Researcher: How does a binder grip a site where aromatic and oily side chains lie beside acidic loops and scattered positive charges? That is the problem posed by this DUF2147 domain-containing protein from Phaeodactylibacter.

The target sequence is MMKYSGLPVLLFFLIPVAAAAQYDFSGSWAGKLTQNEGGYTPEYDFELYLVQKGKHITGRSYVKTGRIHAVMELHGEVVDGKWVNLTETRILDNWKYDDMDWCYKTIRLRLFTDGKRQRLEGGWSGTTGSHADCVPGEISLAKQVPRA

The starting minibinder, of 74 residues, is QLNERLDLSGLTEEERAVIREELRKVEEEMSNEQFNAYRRRLREAVKEAKKKKGGPLSAEEVLNILKNTLKEFQ

Computed backbone of the complex, before any changes:
Amino acid sequence: MMKYSGLPVLLFFLIPVAAAAQYDFSGSWAGKLTQNEGGYTPEYDFELYLVQKGKHITGRSYVKTGRIHAVMELHGEVVDGKWVNLTETRILDNWKYDDMDWCYKTIRLRLFTDGKRQRLEGGWSGTTGSHADCVPGEISLAKQVPRA
Amino acid sequence: QLNERLDLSGLTEEERAVIREELRKVEEEMSNEQFNAYRRRLREAVKEAKKKKGGPLSAEEVLNILKNTLKEFQ
């Protein structure tokens, strides 16, 4: 509205900086999670369902391979605008064979954008509920566009 | 994302992939409960075979154990 205020306008543009609102990690993200050599299987289907409020993130992860799946609760934070750190905290629902243990993941992902396409890429590490180290891996996800 | 207790130490990733595919074939023919029981028996058989050998099993040895264990479920 008052953009026509002439010369003084320049001083008023310094600068709310807000993390510039430019990145919203909220939404559904889907793709793959890998586990490096020595893990149970090289690749899993992986999804994140995230809600961002300011720099804070809450949400859920979903992982699947064959009949084996888990939904986990997670929280995290935006770091340096383009990164998100996520920590899985508990299993909400799952099924696995009795001789297996889930990894609770610590996840670091960077946002990449290309037009309207958005991807999260990065790595994960973790431990089981009994605190054994997990073979770590990578995560690669695309933001899901609402379909219906 | 998973740790499993089936001890395939000593095998290459390519050999593990062969074993995973054979396990997937067995799984397809079983209910969840049956495959849990199969995996339990398999893990026991692999553990016993490693103990008797005194070292890691070859891929062929593991595959033979898969086949022999499957006979218990047919």

Modeller: It lays a short N-terminal strand along the target's backbone and rests two helices against nearby loops. All structures and binding effects here are computed predictions, with no laboratory measurement behind them. Each variant is compared with the working design, the best so far.

Researcher: What about binder Asn3 to Val, Arg20 to Met, Glu27 to Asn and Phe35 to Leu? On the target, the first touches Asp101, Thr128 and Asp133, the second Thr41 and Pro42, the third Arg67 and Tyr97, and the fourth Tyr97.

Modeller: This variant is predicted to bind far worse. It cannot be placed reliably, so contacts cannot explain the loss.

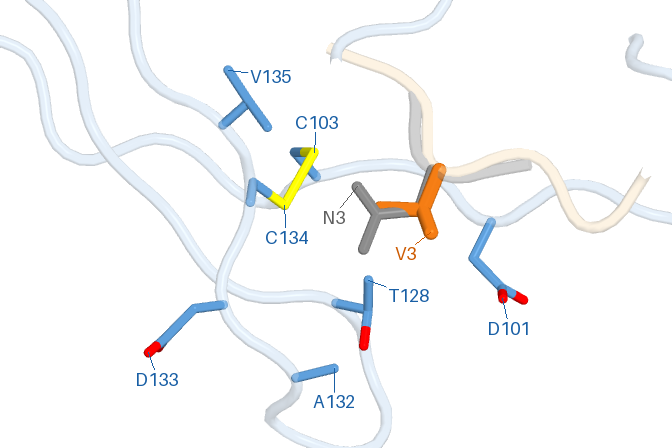
Binder Asn3 to Val near target Asp101, Thr128 and Asp133, with the old side chain gray, the new orange and the target blue. These views use one predicted model apiece and draw its polar contacts as dashes; the discussion ignores those that don't recur across predictions.

Researcher: And Leu2 to Ile, Glu4 to Ser and Asn32 to Gly? The leucine nestles among target Tyr40, Tyr44, Ile68, Met100 and Trp102, the glutamate lies near target Asp99, and the asparagine meets target Arg67 and Trp95.

Modeller: Predicted affinity increases, and all three carry forward. Ile2 keeps most of those neighbours, Ser4 hydrogen-bonds to target Asp99, and Gly32 makes little contact. Relieving repulsion between acids may help, though no replacement is isolated.

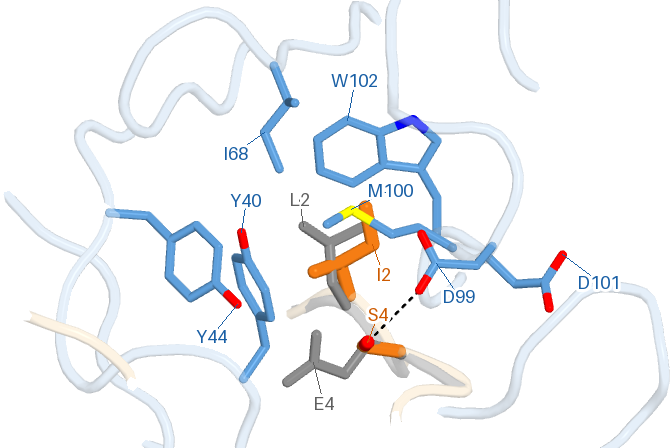
Leu2 to Ile and Glu4 to Ser, with target Tyr40, Asp99 and Trp102.

Researcher: Next come Gln1 to Ser, Arg5 to Tyr, Arg16 to Val and Glu27 to Asp. The glutamine fills a target pocket of Leu33, Tyr44, Val63, Trp102, Lys105 and Trp124. The others respectively salt-bridge target Asp101, graze Gly38 and hydrogen-bond to Tyr97.

Modeller: Predicted affinity decreases sharply. Ser1 keeps the hydrogen bonds but loses target Val63 and both tryptophans, while Tyr5 cannot form the salt bridge. An underfilled pocket may contribute.

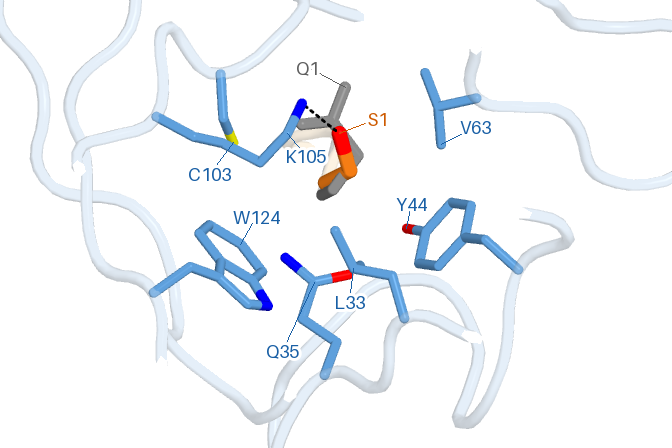
Gln1 to Ser, with target Leu33, Tyr44 and Lys105.

Researcher: What of Asn3 to His, Arg5 to His, Leu6 to Asn and Glu13 to His? Their target partners include, respectively, the Asp133 backbone, Asp101, Asp99 (faintly) and Glu37.

Modeller: Together they are predicted to impair binding severely. His3 loses the Asp133 hydrogen bond and His5 the Asp101 salt bridge. His13 gains loop contacts, apparently without compensating.

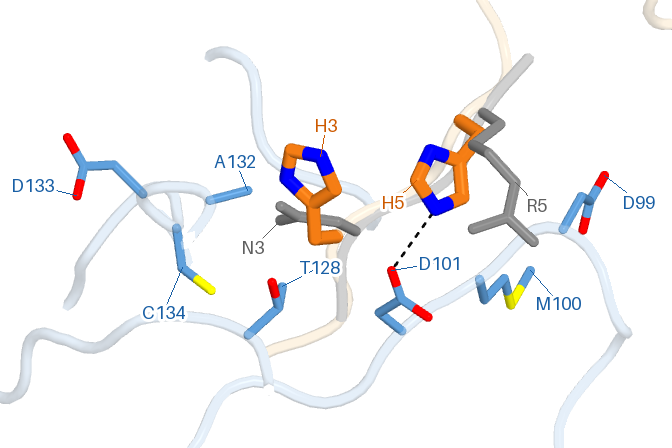
Asn3 to His and Arg5 to His, with target Asp101, Thr128 and Asp133.

Researcher: Binder Arg20 rests against target Thr41 and Pro42. What does Arg20 to Trp do?

Modeller: Predicted affinity is about unchanged, so arginine stays. The tryptophan touches target Tyr40 and hydrogen-bonds to the Gly38 backbone, perhaps an even trade.

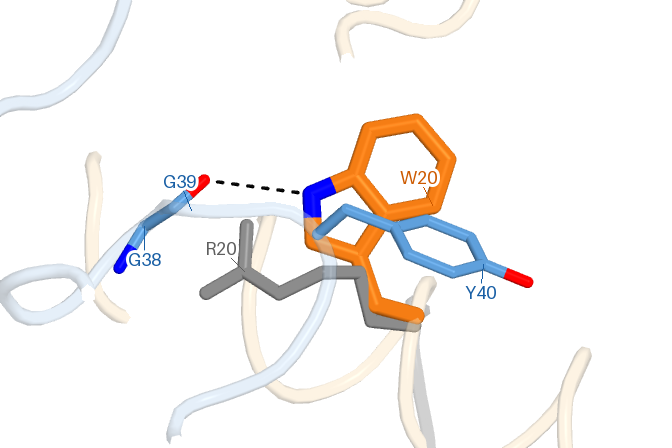
Arg20 to Trp near target Gly38 and Tyr40, with the old binder overlaid on the new pose.

Researcher: And Leu6 to Ala, where the leucine only brushes target Asp99?

Modeller: It is predicted to bind worse. Ala6 has no lasting target contact, and binder Ser4 and Arg5 lose hydrogen bonds. Leucine may brace this stretch of the binder.

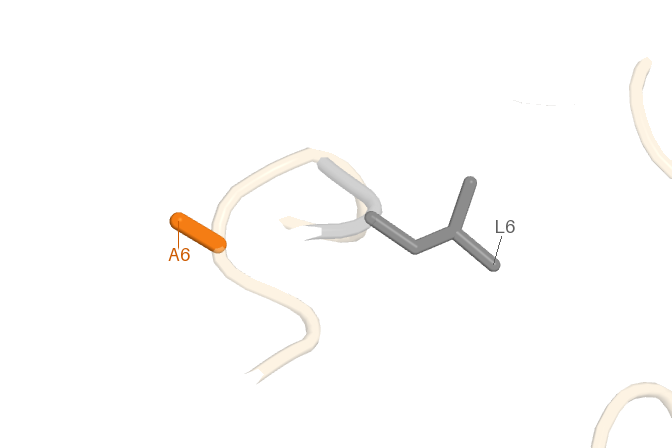
Leu6 to Ala, with the old binder overlaid on the new pose and no target residue close enough to show.

Researcher: How about Gln1 to Met? Within its pocket, the glutamine hydrogen-bonds to target Lys105.

Modeller: Predicted binding is much the same, and glutamine remains. Methionine loses that bond but touches the same pocket walls, suggesting that a flexible chain of similar length can substitute.

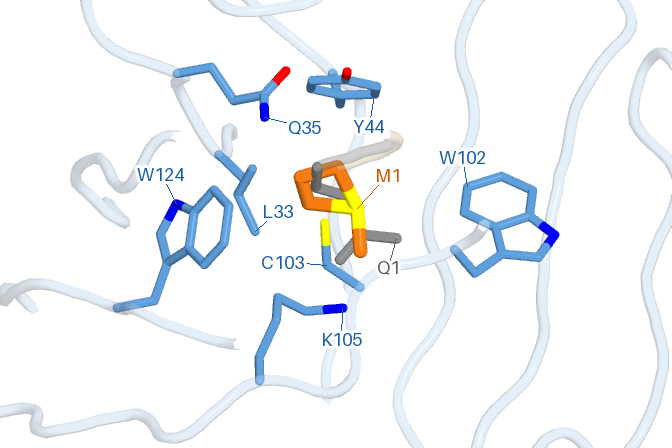
Gln1 to Met, with target Tyr44, Trp102 and Trp124.

Researcher: Consider Arg5 to Lys, Gly32 to Asn, Arg40 to Lys and Asn68 to Ala. Arg5 bonds with target Asp98, Asp99 and Asp101, Gly32 and Arg40 only skim the target, and Asn68 has no stable contact.

Modeller: This variant is predicted to bind better and becomes the working design. Asn32 again hydrogen-bonds to target Arg67 and touches Trp95, which may account for the gain. Lys5 keeps the backbone bond to target Asp99 without the Asp101 salt bridge, so that bridge seems dispensable.

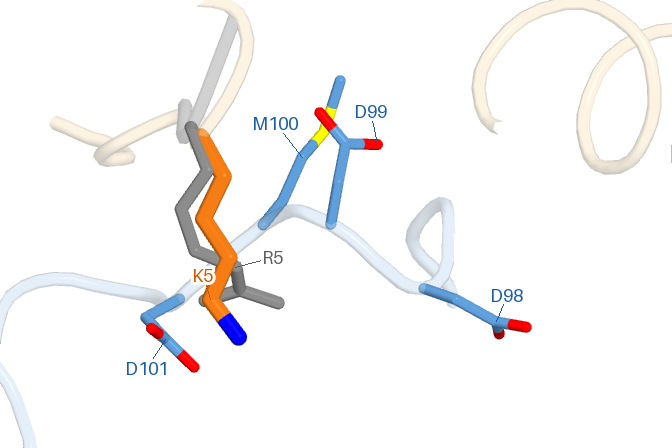
Arg5 to Lys, with target Asp98, Asp99 and Asp101.

Researcher: What follows from Gln1 to Asp, Lys5 to Arg, Ser31 to Gly and Phe35 to Ile? In order, the old residues fill the target pocket, hold Asp99, graze Arg67 and lean on Tyr97.

Modeller: Predicted affinity decreases. Asp1 and Arg5 form salt bridges with target Lys105 and Asp101, but Asp1 misses Trp102. Poorer pocket filling, or losing the ring beside Tyr97, could outweigh the new charge pairs.

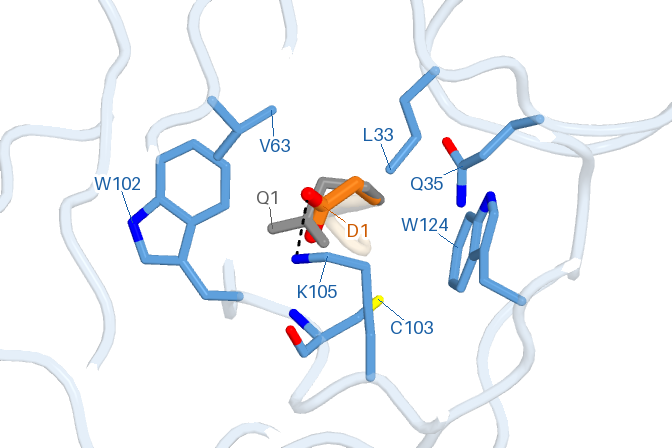
Gln1 to Asp, with target Trp102, Lys105 and Trp124.

Researcher: And Asn32 to Asp alone? The amide hydrogen-bonds to target Arg67 and lies against Trp95.

Modeller: That is predicted to impair binding greatly. Aspartate forms a salt bridge with Arg67 but loses Trp95. A carboxylate is costly to strip of water, so a neutral amide probably suits this aromatic neighbour better.

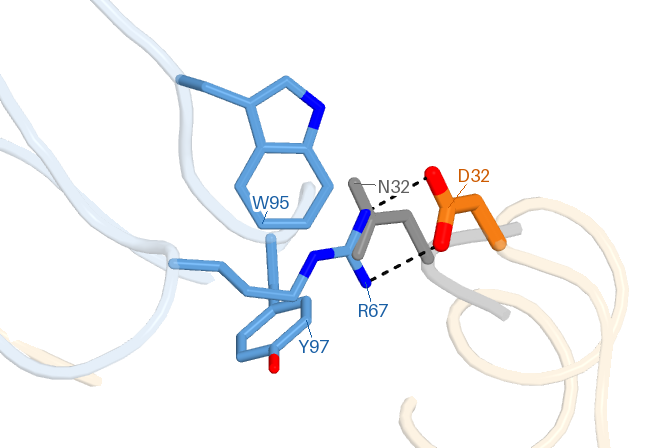
Asn32 to Asp, with target Arg67, Trp95 and Tyr97.

Researcher: Binder Glu27 contacts target Arg67 and hydrogen-bonds to Tyr97. What about Glu27 to Ile?

Modeller: Predicted affinity decreases steeply, and no dependable arrangement emerges. Isoleucine's branched hydrocarbon cannot accept a hydrogen bond, a plausible cause.

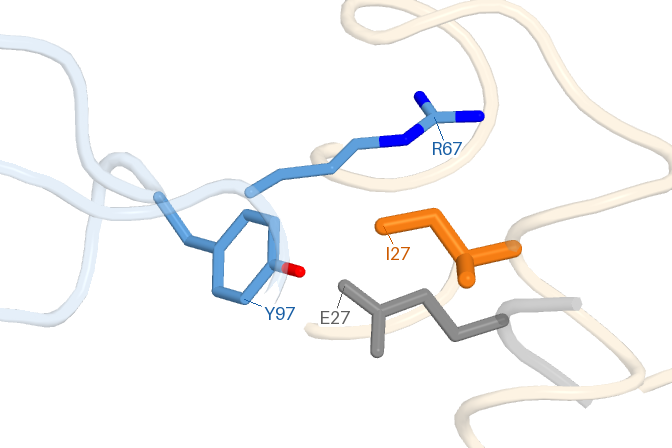
Glu27 to Ile, with target Arg67 and Tyr97.

Researcher: Then Ile2 to Tyr, Glu27 to Gln and Arg39 to Tyr? Isoleucine sits in the hydrophobic patch around target Trp102, glutamate spans target Arg67 and Tyr97, and arginine salt-bridges target Asp99.

Modeller: The variant is predicted to bind far worse. Its placement is uncertain, so crowding of the patch and lost charges are only possible reasons.

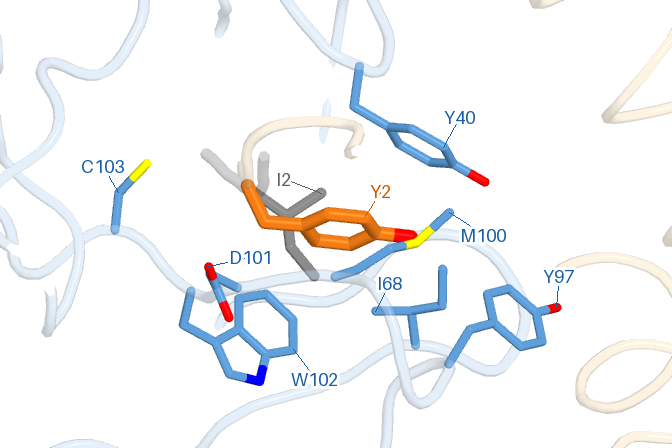
Ile2 to Tyr, with target Tyr40, Ile68, Met100 and Trp102.

Researcher: How do Ser4 to Pro, Arg20 to Lys, Glu27 to Asp and Ser31 to Thr fare? Their respective target contacts include Asp99, Pro42, Tyr97 and, marginally, Arg67.

Modeller: Predicted affinity decreases greatly, with no trustworthy complex to inspect. Proline might distort the strand, and aspartate shortens the reach at position 27, but neither is tested alone.

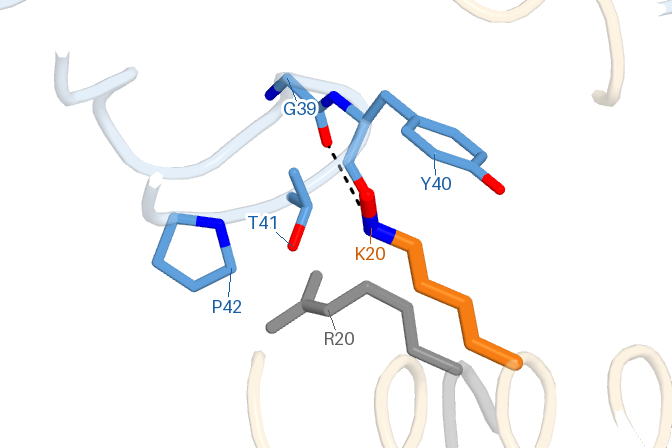
Arg20 to Lys, with target Tyr40, Thr41 and Pro42.

Researcher: What about Arg43 to Val, in the second helix against target Asp99?

Modeller: It is predicted to improve binding and is kept. Valine still touches Asp99, while binder Arg39 and Lys40 settle against target Met100 and Asp98 respectively. The smaller, neutral side chain may give these positive neighbours room.

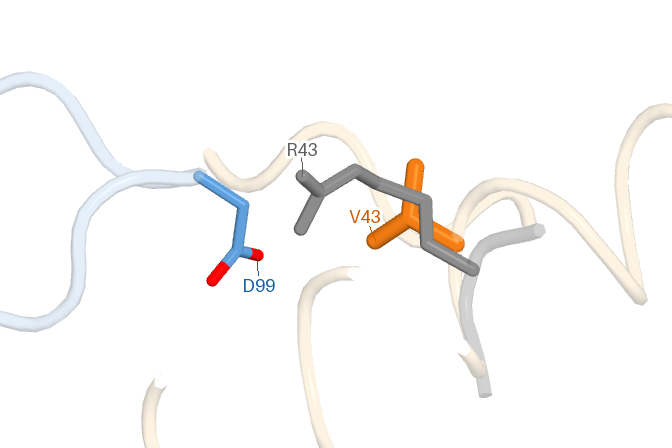
Arg43 to Val, with target Asp99.

Researcher: And Gln1 to Phe, in the pocket lined by target Leu33, Lys105 and Trp124?

Modeller: This is predicted to bind much worse. The ring leaves those residues for target Thr65 and Ile68, and binder Ile2 loses its backbone bond to target Tyr44. A rigid ring probably fits poorly where flexible methionine is tolerated.

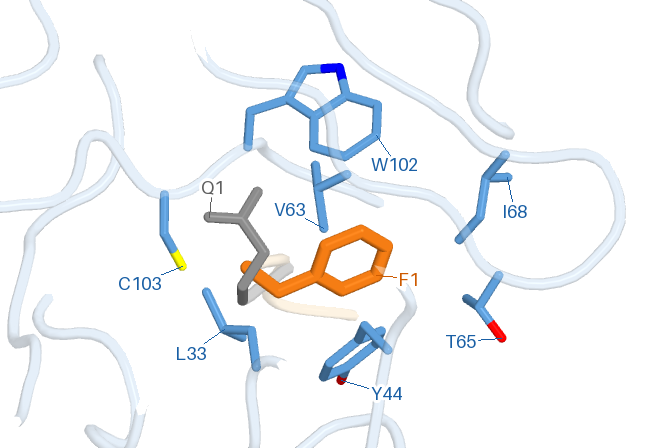
Gln1 to Phe, with target Tyr44, Thr65, Ile68 and Trp102.

Researcher: Take Glu27 to Gln, Glu28 to Gln and Lys40 to Arg. Glu27 now salt-bridges target Arg67, which Glu28 brushes, and Lys40 pairs with target Asp98.

Modeller: These are predicted to impair binding. Gln27 keeps the hydrogen bond to target Tyr97 but loses the salt bridge, while Arg40 still pairs with Asp98. Less negative charge near Arg67 is a likely reason.

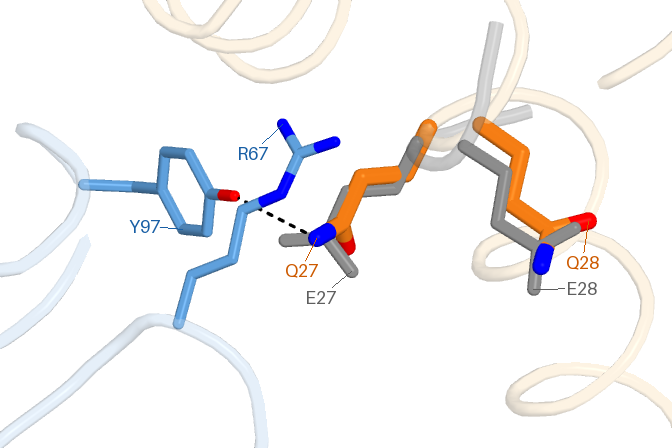
Glu27 to Gln and Glu28 to Gln, with target Arg67 and Tyr97.

Researcher: What happens with Gln1 to Val, Lys5 to Tyr and Glu28 to Trp? The originals respectively occupy the target pocket, hold Asp99 and skim Arg67.

Modeller: Predicted affinity decreases sharply. The binding geometry is unresolved, so it is only a guess that valine is too short for the pocket.

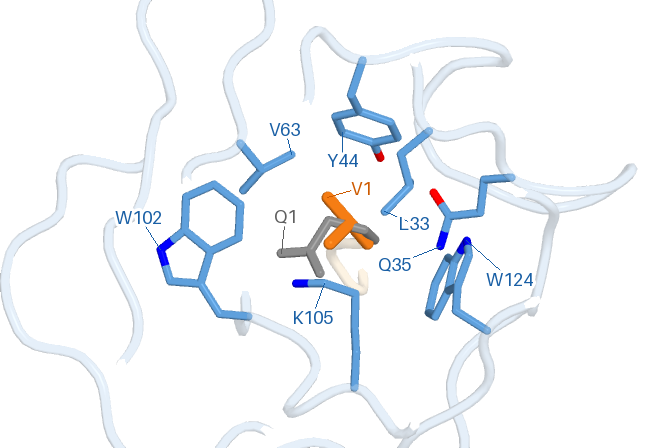
Gln1 to Val, with target Leu33, Tyr44 and Trp124.

Researcher: And Asn3 to Asp? The asparagine touches target Thr128 and hydrogen-bonds to the backbones of Asp101 and Asp133.

Modeller: The replacement is predicted to bind worse. Only the backbone pairing with Asp101 survives. Aspartate lacks the amide's hydrogen-bond donor and is probably repelled by the nearby acids.

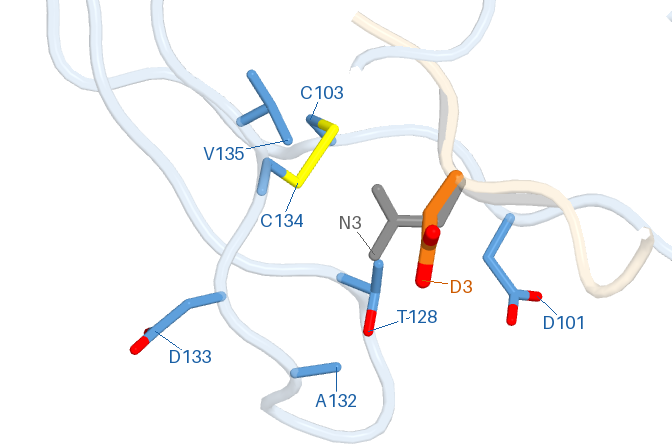
Asn3 to Asp, with target Asp101, Thr128 and Asp133.

Researcher: What of Gln1 to Asp, Lys5 to Leu, Glu27 to Asp and Lys40 to Ile? Their target partners include the pocket, Asp99, Arg67 and Asp98, respectively.

Modeller: They are predicted to impair binding severely. No credible placement shows why, though shorter side chains and lost positive charge beside the acidic loop could contribute.

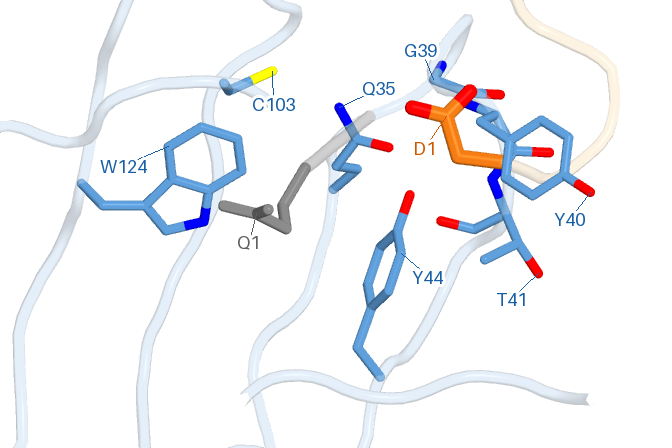
Gln1 to Asp near target Gln35, Tyr44 and Trp124, with the variant overlaid on the earlier design's pose.

Researcher: Which design is best overall?

Modeller: The one reached with Arg43 to Val, which is predicted to bind far better than the start, with a confidently modelled interface. It carries Ile2, Ser4, Lys5, Lys40, Val43 and Ala68, with Asn32 restored.

Its sequence is QINSKLDLSGLTEEERAVIREELRKVEEEMSNEQFNAYRKRLVEAVKEAKKKKGGPLSAEEVLNILKATLKEFQ

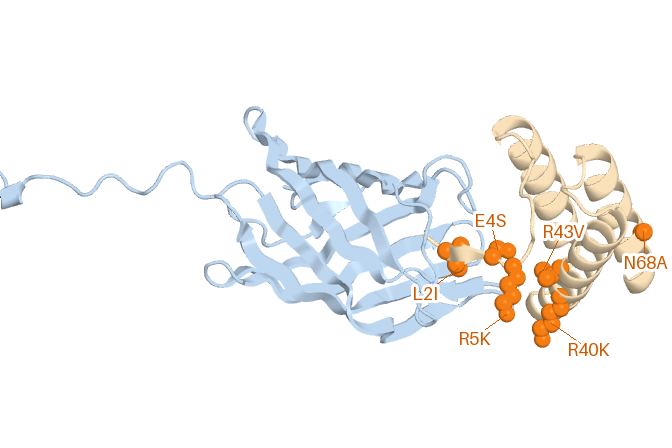
The final complex, with the target pale blue, the binder pale orange and side chains that differ from the start as orange spheres.

Researcher: So what does this target want from a binder?

Modeller: The predictions favor an N-terminal segment paired with the backbone of target Asp99, Asp101 and Cys103. Binder position 1 suits a long, flexible glutamine or methionine, position 2 an aliphatic side chain, position 3 a neutral amide, and position 4 probably a small hydrogen-bond donor, with Leu6 as likely support.

On the helices, they favor Glu27 and neutral Asn32 facing target Arg67, Trp95 and Tyr97, with Arg39 and Lys40 facing the acidic loop beside a compact Val43. Single replacements argue against phenylalanine at binder position 1, aspartate at 3 or 32, alanine at 6 and isoleucine at 27. A new salt bridge that costs contact with an aromatic neighbour appears to be a poor trade.